Q: Which surface of the target does the binder cover? The target is a putative nucleic acid-binding protein from the Rhizobium/Agrobacterium group, and the design is a 77-residue minibinder.

Target: MLDESVIRSMDTHNNVLKWKRSIDDSELAICVFTLFEKRKGAEAQLKKDPKKAQAKLDAIAEFEISFGPDRVLSLDAAATKEWASFVGAREKHVMDAGIAAVAKIHGLIILTRNLNDFVDFRVLCLDPFRDPPLLVEYDDKPTKSK

Starting design: LDRALRRYLDRLGEEIKPYMDEVLNGRPRVERLTYRFIRSYEVDGVTVFVYRFYLDNSNGDNWVVTIAFSDEAVLSN

Modelled complex:
């Protein structure tokens, strides 16, 4: 499941391009929260620069369509329970917790450069900016350290 | 060859530790790093190795970094 840091670099970063060539595009998914953040940014510009903002909104819509309905992942009741549990009393990273909750419910890996944003949620994360890519998780079984 | 593989894994461990210390900034530092073979498989005549790196800190936290790499990467390094 792609986060914004990877989406921005998919066409430009050598290690990300190398990683992308090693996978099937059909394995890629995006969360509705990521689309929300992209749209929120474009909506905030509508008053100042309506043409540029509308062009961004149109591009976001085309990007969404490229994934198809099965690879744009929604927030369901199960994901909402996980989201509330991840957030708890936090004031920061609420949206990142939502992204992590959706990924967990679907058994997906979060693809990000910003591992620190997700490490507290004990979800699988992969940093494709590294060569080789690093798959990181929190180990629930401390005796596995040997 | 087993010696080349061990050298490659030791080099990966030396790169992973400071990287994870940076990712985990504000948490106890990684104090121990070990690794284990998980599996290997072949794709188009290329052998892919999968290893897990176990990173332990003084606080009892355990982080796992799983890496897949080719025999070609091992031999080129």
């Amino acid at each position: 499941m792609l986060d914004e840091s990877v989406i921005r670099s998919m066409d430009t970063h050598n290690n990300v391009l190398k990683w992308k060539r090693s996978i099937d595009d059909s394995e890629l998914a995006i969360c509705v929260f990521t689309l929300f953040e992209k749209r929120k940014g474009a909506e905030a510009q509508l008053k100042k620069d309506p043409k540029k903002a509308q062009a961004k909104l149109d591009a976001i819509a085309e990007f969404e369509i490229s994934f198809g309905p099965d690879r744009v992942l929604s927030l369901d009741a199960a994901a909402t329970k996980e989201w509330a549990s991840f957030v708890g009393a936090r004031e920061k990273h609420v949206m990142d917790a939502g992204i992590a909750a959706v990924a967990k419910i679907h058994g997906l890996i979060i693809l990000t450069r910003n591992l620190n944003d997700f490490v507290d949620f004990r979800v699988l994360c992969l940093d494709p900016f590294r060569d080789p890519p690093l798959l990181v998780e929190y180990d629930d079984k401390p005796t596995k350290s040997k | 060859l087993d010696r080349a593989l061990r050298r490659y894994l030791d080099r990966l461990g030396e790169e992973i530790k400071p990287y994870m210390d940076e990712v985990l900034n504000g948490r106890p530092r990684v104090e121990r790093l070990t690794y284990r073979f998980i599996r290997s498989y072949e794709v188009d005549g290329v052998t892919v190795f999968v290893y897990r790196f176990y990173l332990d800190n003084s606080n009892g936290d355990n982080w796992v970094v799983t890496i897949a790499f080719s025999d070609e990467a091992v031999l080129s390094n």

A: It covers the target strand from L134 to Y138, the loop before it carrying R130 and P132, and a helical patch with L115, N116, V119 and D120. The binder's third strand pairs with that strand through backbone hydrogen bonds, and its first helix lies alongside. All structures and outcomes here come from prediction, not measurement. Residues numbered above 100 are the target's, and the others named are the binder's.

Q: What does Y19I+L24H, in the first helix, do to the starting design?

A: Predicted affinity is about the same. Y19 hydrogen-bonds to D127 and rests against L115, R130 and L134, whereas isoleucine keeps only R130 and L134. H24 loses leucine's faint touch on V119, and the binder's R27 loses its salt bridge to D120. The contacts do not explain why these losses cost so little. The start remains the running best.

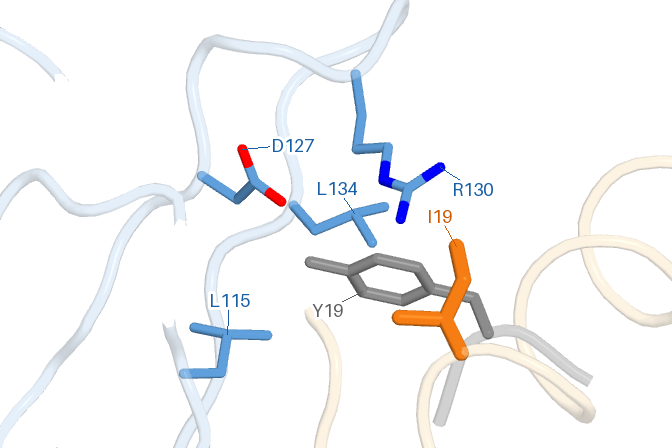
Y19I beside target L115, D127, R130 and L134, with the old side chain gray, the new one orange and target residues blue. Each close-up shows one of several predicted models, with close polar atoms joined by dashes; some don't hold up in repeat predictions, and the text doesn't count them.

Q: And Y19K+W63Y?

A: That pair comes out behind in the prediction. W63, on the third strand, lies against V119, E137 and Y138, spanning the target's helical patch and strand. The variant has no reliable placement. A smaller ring may span that gap poorly, and lysine at 19 may be unwelcome near R130, but the effects cannot be separated.

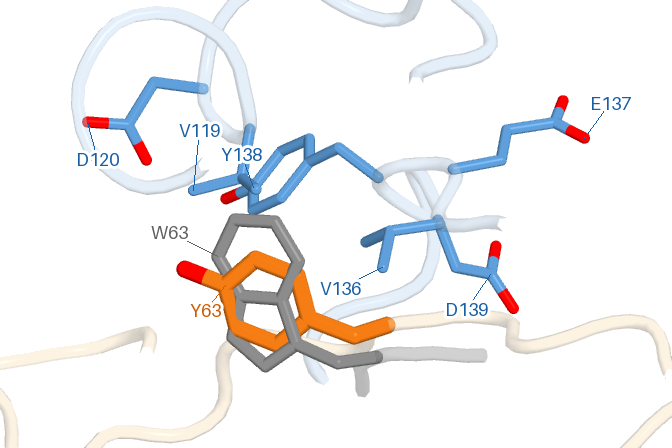
W63Y with target V119, D120 and V136 through D139.

Q: What about Y54S+D56E, on the second strand?

A: The calculation has no real preference, so the running best stands. Y54 only grazes D139, and serine makes no lasting contact. Neither acid at 56 engages the target, which suggests both positions are peripheral.

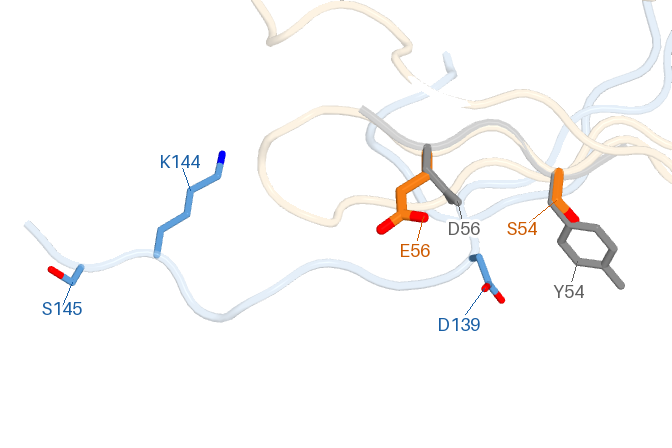
Y54S+D56E with target D139, K144 and S145.

Q: How does I16M+I67K fare?

A: Predicted affinity decreases sharply. In the start, I16 on the first helix brushes L134, and I67 on the third strand sits against P132 and L134. The variant cannot be placed with confidence. Burying a charged lysine against those nonpolar residues is a plausible cause, though methionine may contribute.

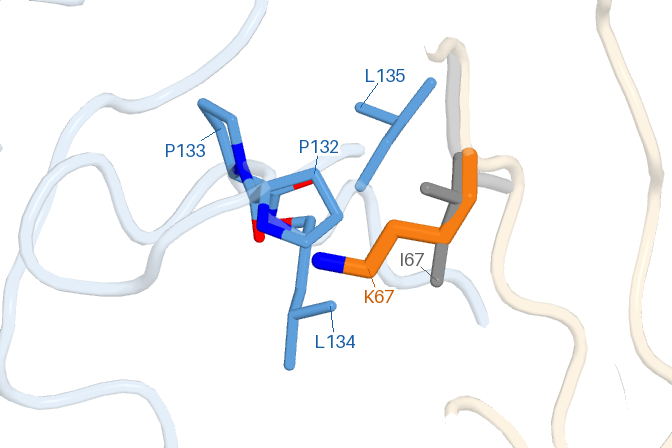
I67K laid onto the earlier design's pose, beside target P132, P133, L134 and L135.

Q: What happens with R36Y+W63S?

A: It is expected to be a much weaker binder, and its position on the target is uncertain. R36, on the first strand, touches K146 and hydrogen-bonds to its backbone in the start. Tyrosine may not reproduce that, and serine at 63 offers little of the broad surface that tryptophan lays against V119, E137 and Y138.

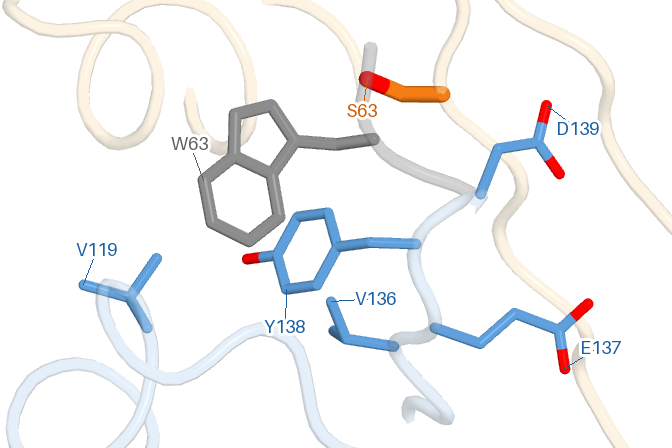
W63S with target V119 and V136 through D139.

Q: And I16F+T34K?

A: This is a predicted loss, with no dependable pose to inspect. T34, on the first strand, has no steady target contact, and I16 only just reaches L134. Phenylalanine might crowd the space beside the helix, but the old contacts alone do not explain the result.

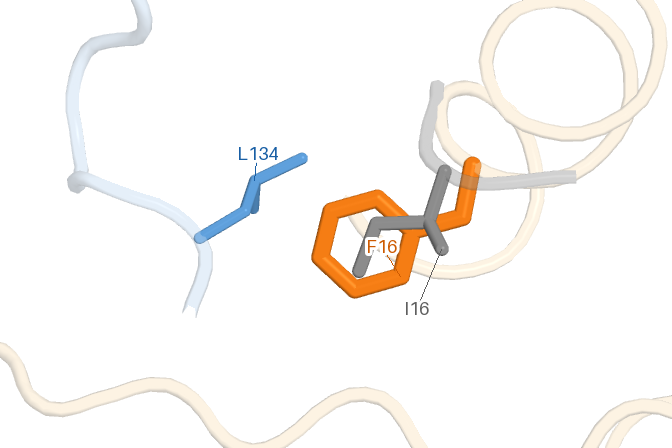
I16F beside target L134.

Q: What does T34S+I67V do?

A: Predicted affinity increases greatly, and this becomes the running best. Position 34 stays out of contact, while valine, one carbon smaller than isoleucine, keeps P132 and releases L134. Elsewhere, W63 gains V136, and Y19 trades packing against L115 for packing against D127. The smaller side chain may let the binder settle more comfortably, but neither replacement is tested alone. Both carry forward.

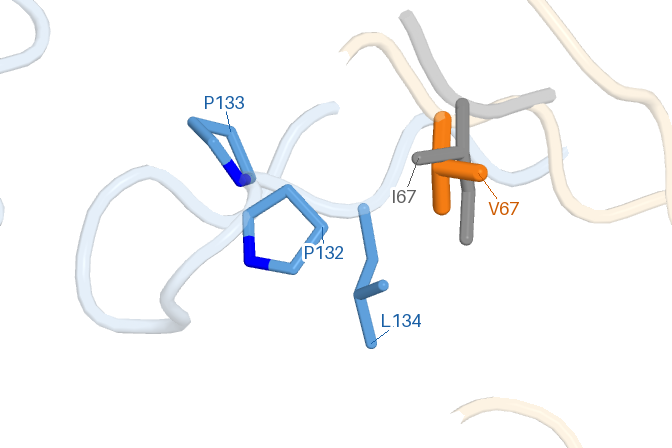
I67V beside target P132, P133 and L134.

Q: On that background, what about D61V+N62Y, in the loop before the third strand?

A: The pair is disfavored by the calculation. D61 touches Y138 and hydrogen-bonds to it, while valine does neither. Y62 preserves the backbone hydrogen bond to D139, which needs no particular side chain, and Y19 regains L115. Losing the polar contact at 61 seems the likelier cost.

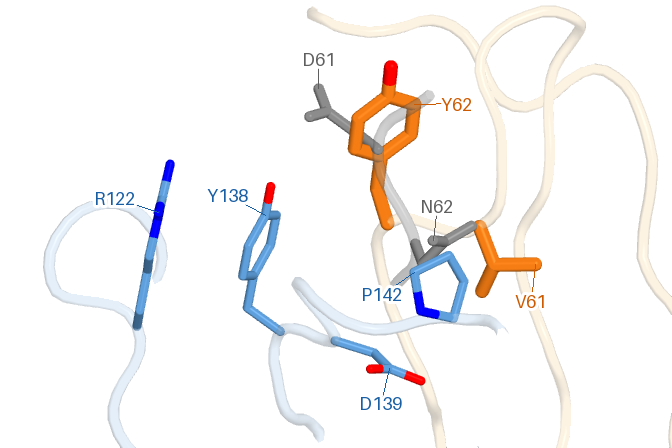
D61V+N62Y with target R122, Y138, D139 and P142.

Q: How does P18E+V64I compare?

A: It comes out about level in the prediction and is not kept. Position 18, in the first helix, has no steady target contact either way. On the third strand, I64 retains valine's backbone hydrogen bond and packing with E137 and also reaches D139, while Y19 picks up L115. Extra contacts need not add up to a predicted gain.

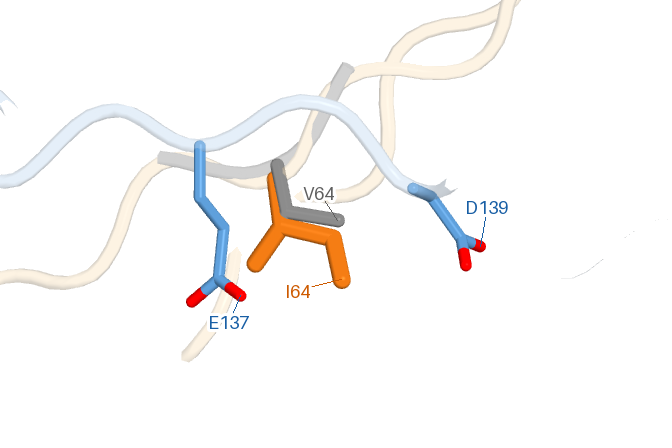
V64I beside target E137 and D139.

Q: And D61P+V67E?

A: That is a large predicted loss, leaving no trustworthy pose. Proline lacks the carboxylate that D61 offers Y138, and glutamate brings a charge to where V67 meets the nonpolar ring of P132. Together with the I67K trial, this suggests that charge of either sign suits 67 poorly, although each comes with a second replacement.

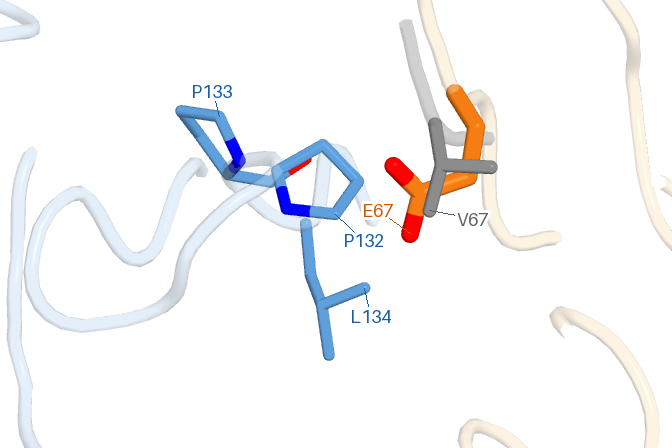
V67E beside target P132, P133 and L134.

Q: What is the result for D61S+F69D?

A: Predicted affinity decreases. Serine still touches Y138 but drops the hydrogen bond, and Y19 stops packing against D127. At 69, on the third strand, aspartate skims P132 just as phenylalanine does. The missing hydrogen bond may matter, as may exchanging an aromatic ring for a charge.

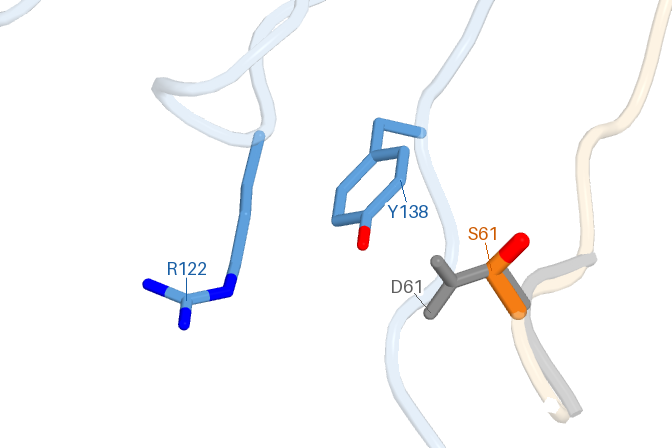
D61S with target R122 and Y138.

Q: What about E15D+I16W, in the first helix?

A: It falls far behind in the prediction and has no reliable placement. In the running best, E15 lightly touches R130 and I16 rests against L134. Tryptophan may be too bulky there, in line with the phenylalanine trial, though aspartate is also a poorer helix former than glutamate.

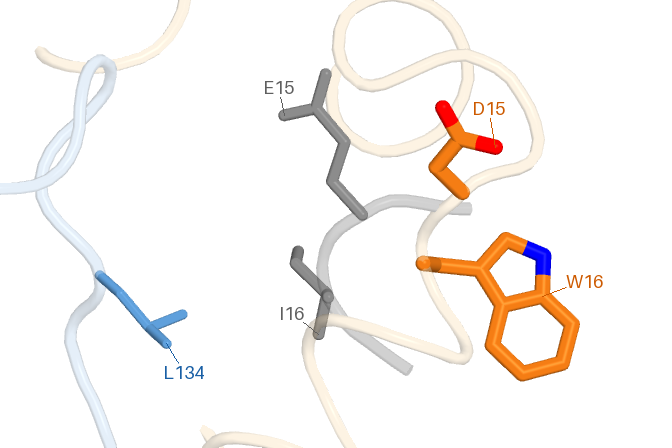
E15D+I16W with target L134.

Q: And L12W+N62K?

A: The calculation strongly disfavors it and yields no convincing pose. L12, in the first helix, lies against P132 in the running best, and tryptophan could overfill that spot. N62 bonds to D139 through its backbone, which lysine could in principle do too, so suspicion leans toward position 12 without proof.

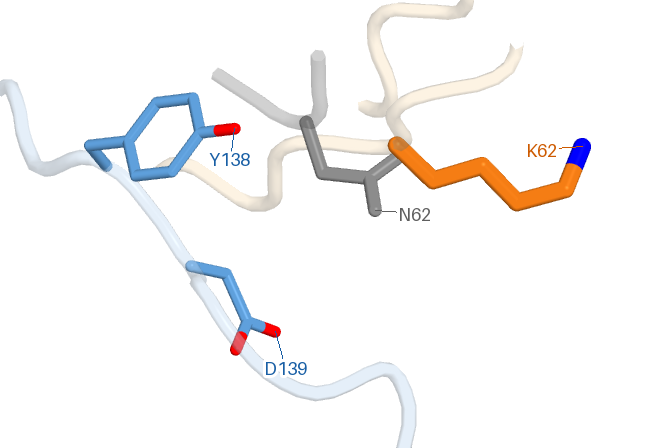
N62K laid onto the earlier design's pose, beside target Y138 and D139.

Q: How does A68G+F69V fare, on the third strand?

A: A much weaker binder is expected. Both original residues only graze P132; glycine still does, and valine does not. The binder shifts, with W63 losing V136 and E137 and Y19 gaining L115. A more flexible strand with less side-chain bulk may support the interface poorly, even several residues away.

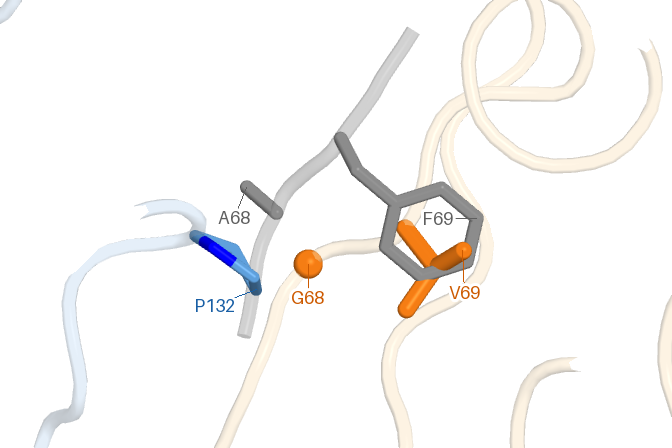
A68G+F69V beside target P132.

Q: What does F69P+A73V do?

A: Predicted affinity decreases steeply. Proline loses the faint touch on P132, and position 73, in the second helix, stays out of contact. W63 again loses V136 and E137, Y19 packs against L115 instead of D127, and N62 gains P142. Proline lacks a backbone NH and may distort the strand. Every trial replacing F69 fares worse, hinting that its ring supports the binder's own fold.

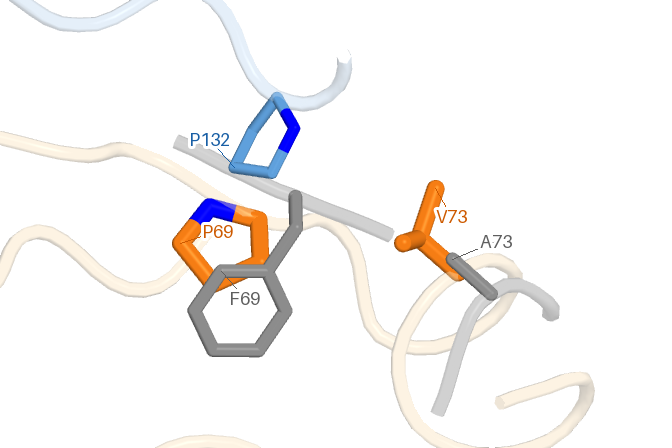
F69P+A73V with target P132.

Q: And Y8F+L24E, both in the first helix?

A: The predicted loss is large, and the variant cannot be placed reliably. Y8 only brushes P132, and L24 only brushes V119, so the old contacts explain little. Glutamate may sit badly near nonpolar V119 and acidic D120, whereas the earlier pair containing histidine at 24 is tolerated. A role for the hydroxyl of Y8 remains possible.

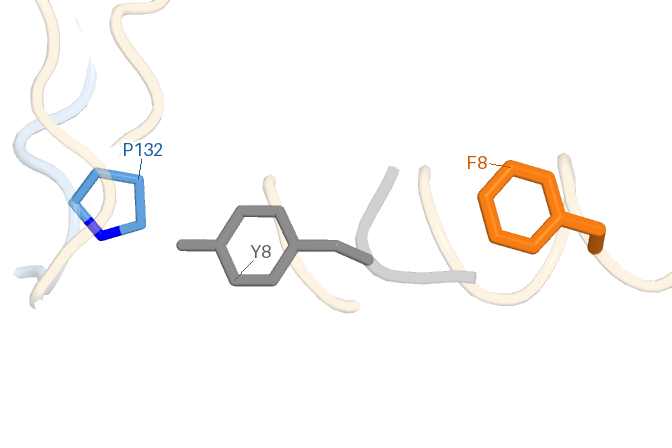
Y8F laid onto the earlier design's pose, beside target P132.

Q: What about Y8T+V67F?

A: This variant comes out far behind in the prediction, with its pose unresolved. Threonine removes the ring that skims P132 from position 8, while phenylalanine adds one where V67 meets that same proline. Position 67 may have room only for a compact side chain, though Y8T could share the blame.

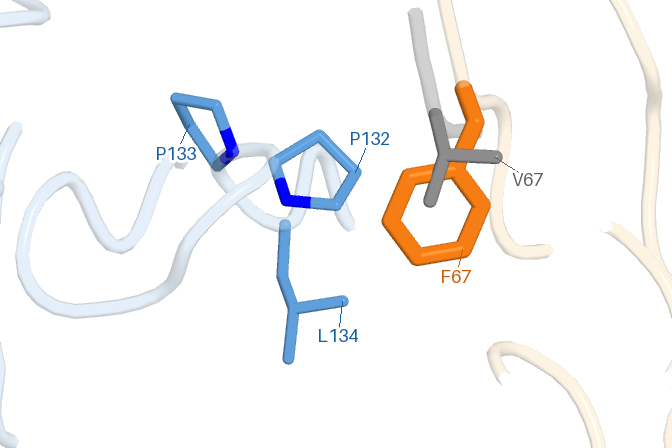
V67F beside target P132, P133 and L134.

Q: How does D2P+V64I compare?

A: It is favored by the calculation and becomes the running best. I64 keeps the backbone hydrogen bond and packing with E137 and adds D139. Position 2 has no steady target contact before or after, though proline can suit the start of a helix. Since V64I with P18E is about level, the D139 contact alone does not explain this predicted gain.

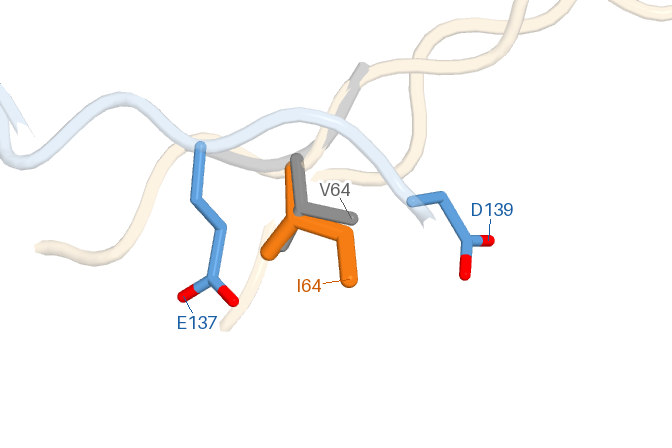
V64I with target E137 and D139.

Q: Which design is best overall?

A: The one carrying D2P+T34S+V64I+I67V, which is expected to be a much stronger binder than the start and has a confidently predicted interface.

Its sequence: LPRALRRYLDRLGEEIKPYMDEVLNGRPRVERLSYRFIRSYEVDGVTVFVYRFYLDNSNGDNWIVTVAFSDEAVLSN

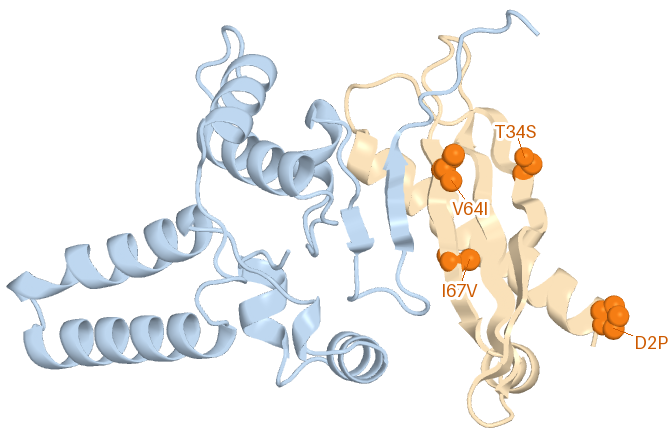
The whole final complex, with the target pale blue, the binder pale orange and side chains that differ from the start as orange spheres.

Q: So what does this target want from a binder?

A: The predictions favor a strand paired with the target's own, through backbone hydrogen bonds from N62 to D139, I64 to E137 and T66 to L135. Along it they favor a broad aromatic W63 across V119 and V136 to Y138, branched nonpolar residues at 64 and 65, and a compact V67 against P132. Just before the strand, they favor aspartate at 61, hydrogen-bonded to Y138.

The first helix supplies medium-sized nonpolar side chains: L12 on P132, I16 on L134, M20 on V136, V23 on L115 and L24 on V119. Y19 hydrogen-bonds to D127 and R27 forms a salt bridge with D120, though one variant loses both with little predicted change.

The predictions disfavor variants with charge or bulk at 67, aromatic rings at 12 or 16, a smaller residue at 63, an acid at 24, or replacements of Y8, D61 or F69. Every trial changes two residues, so these preferences for single positions remain inferences.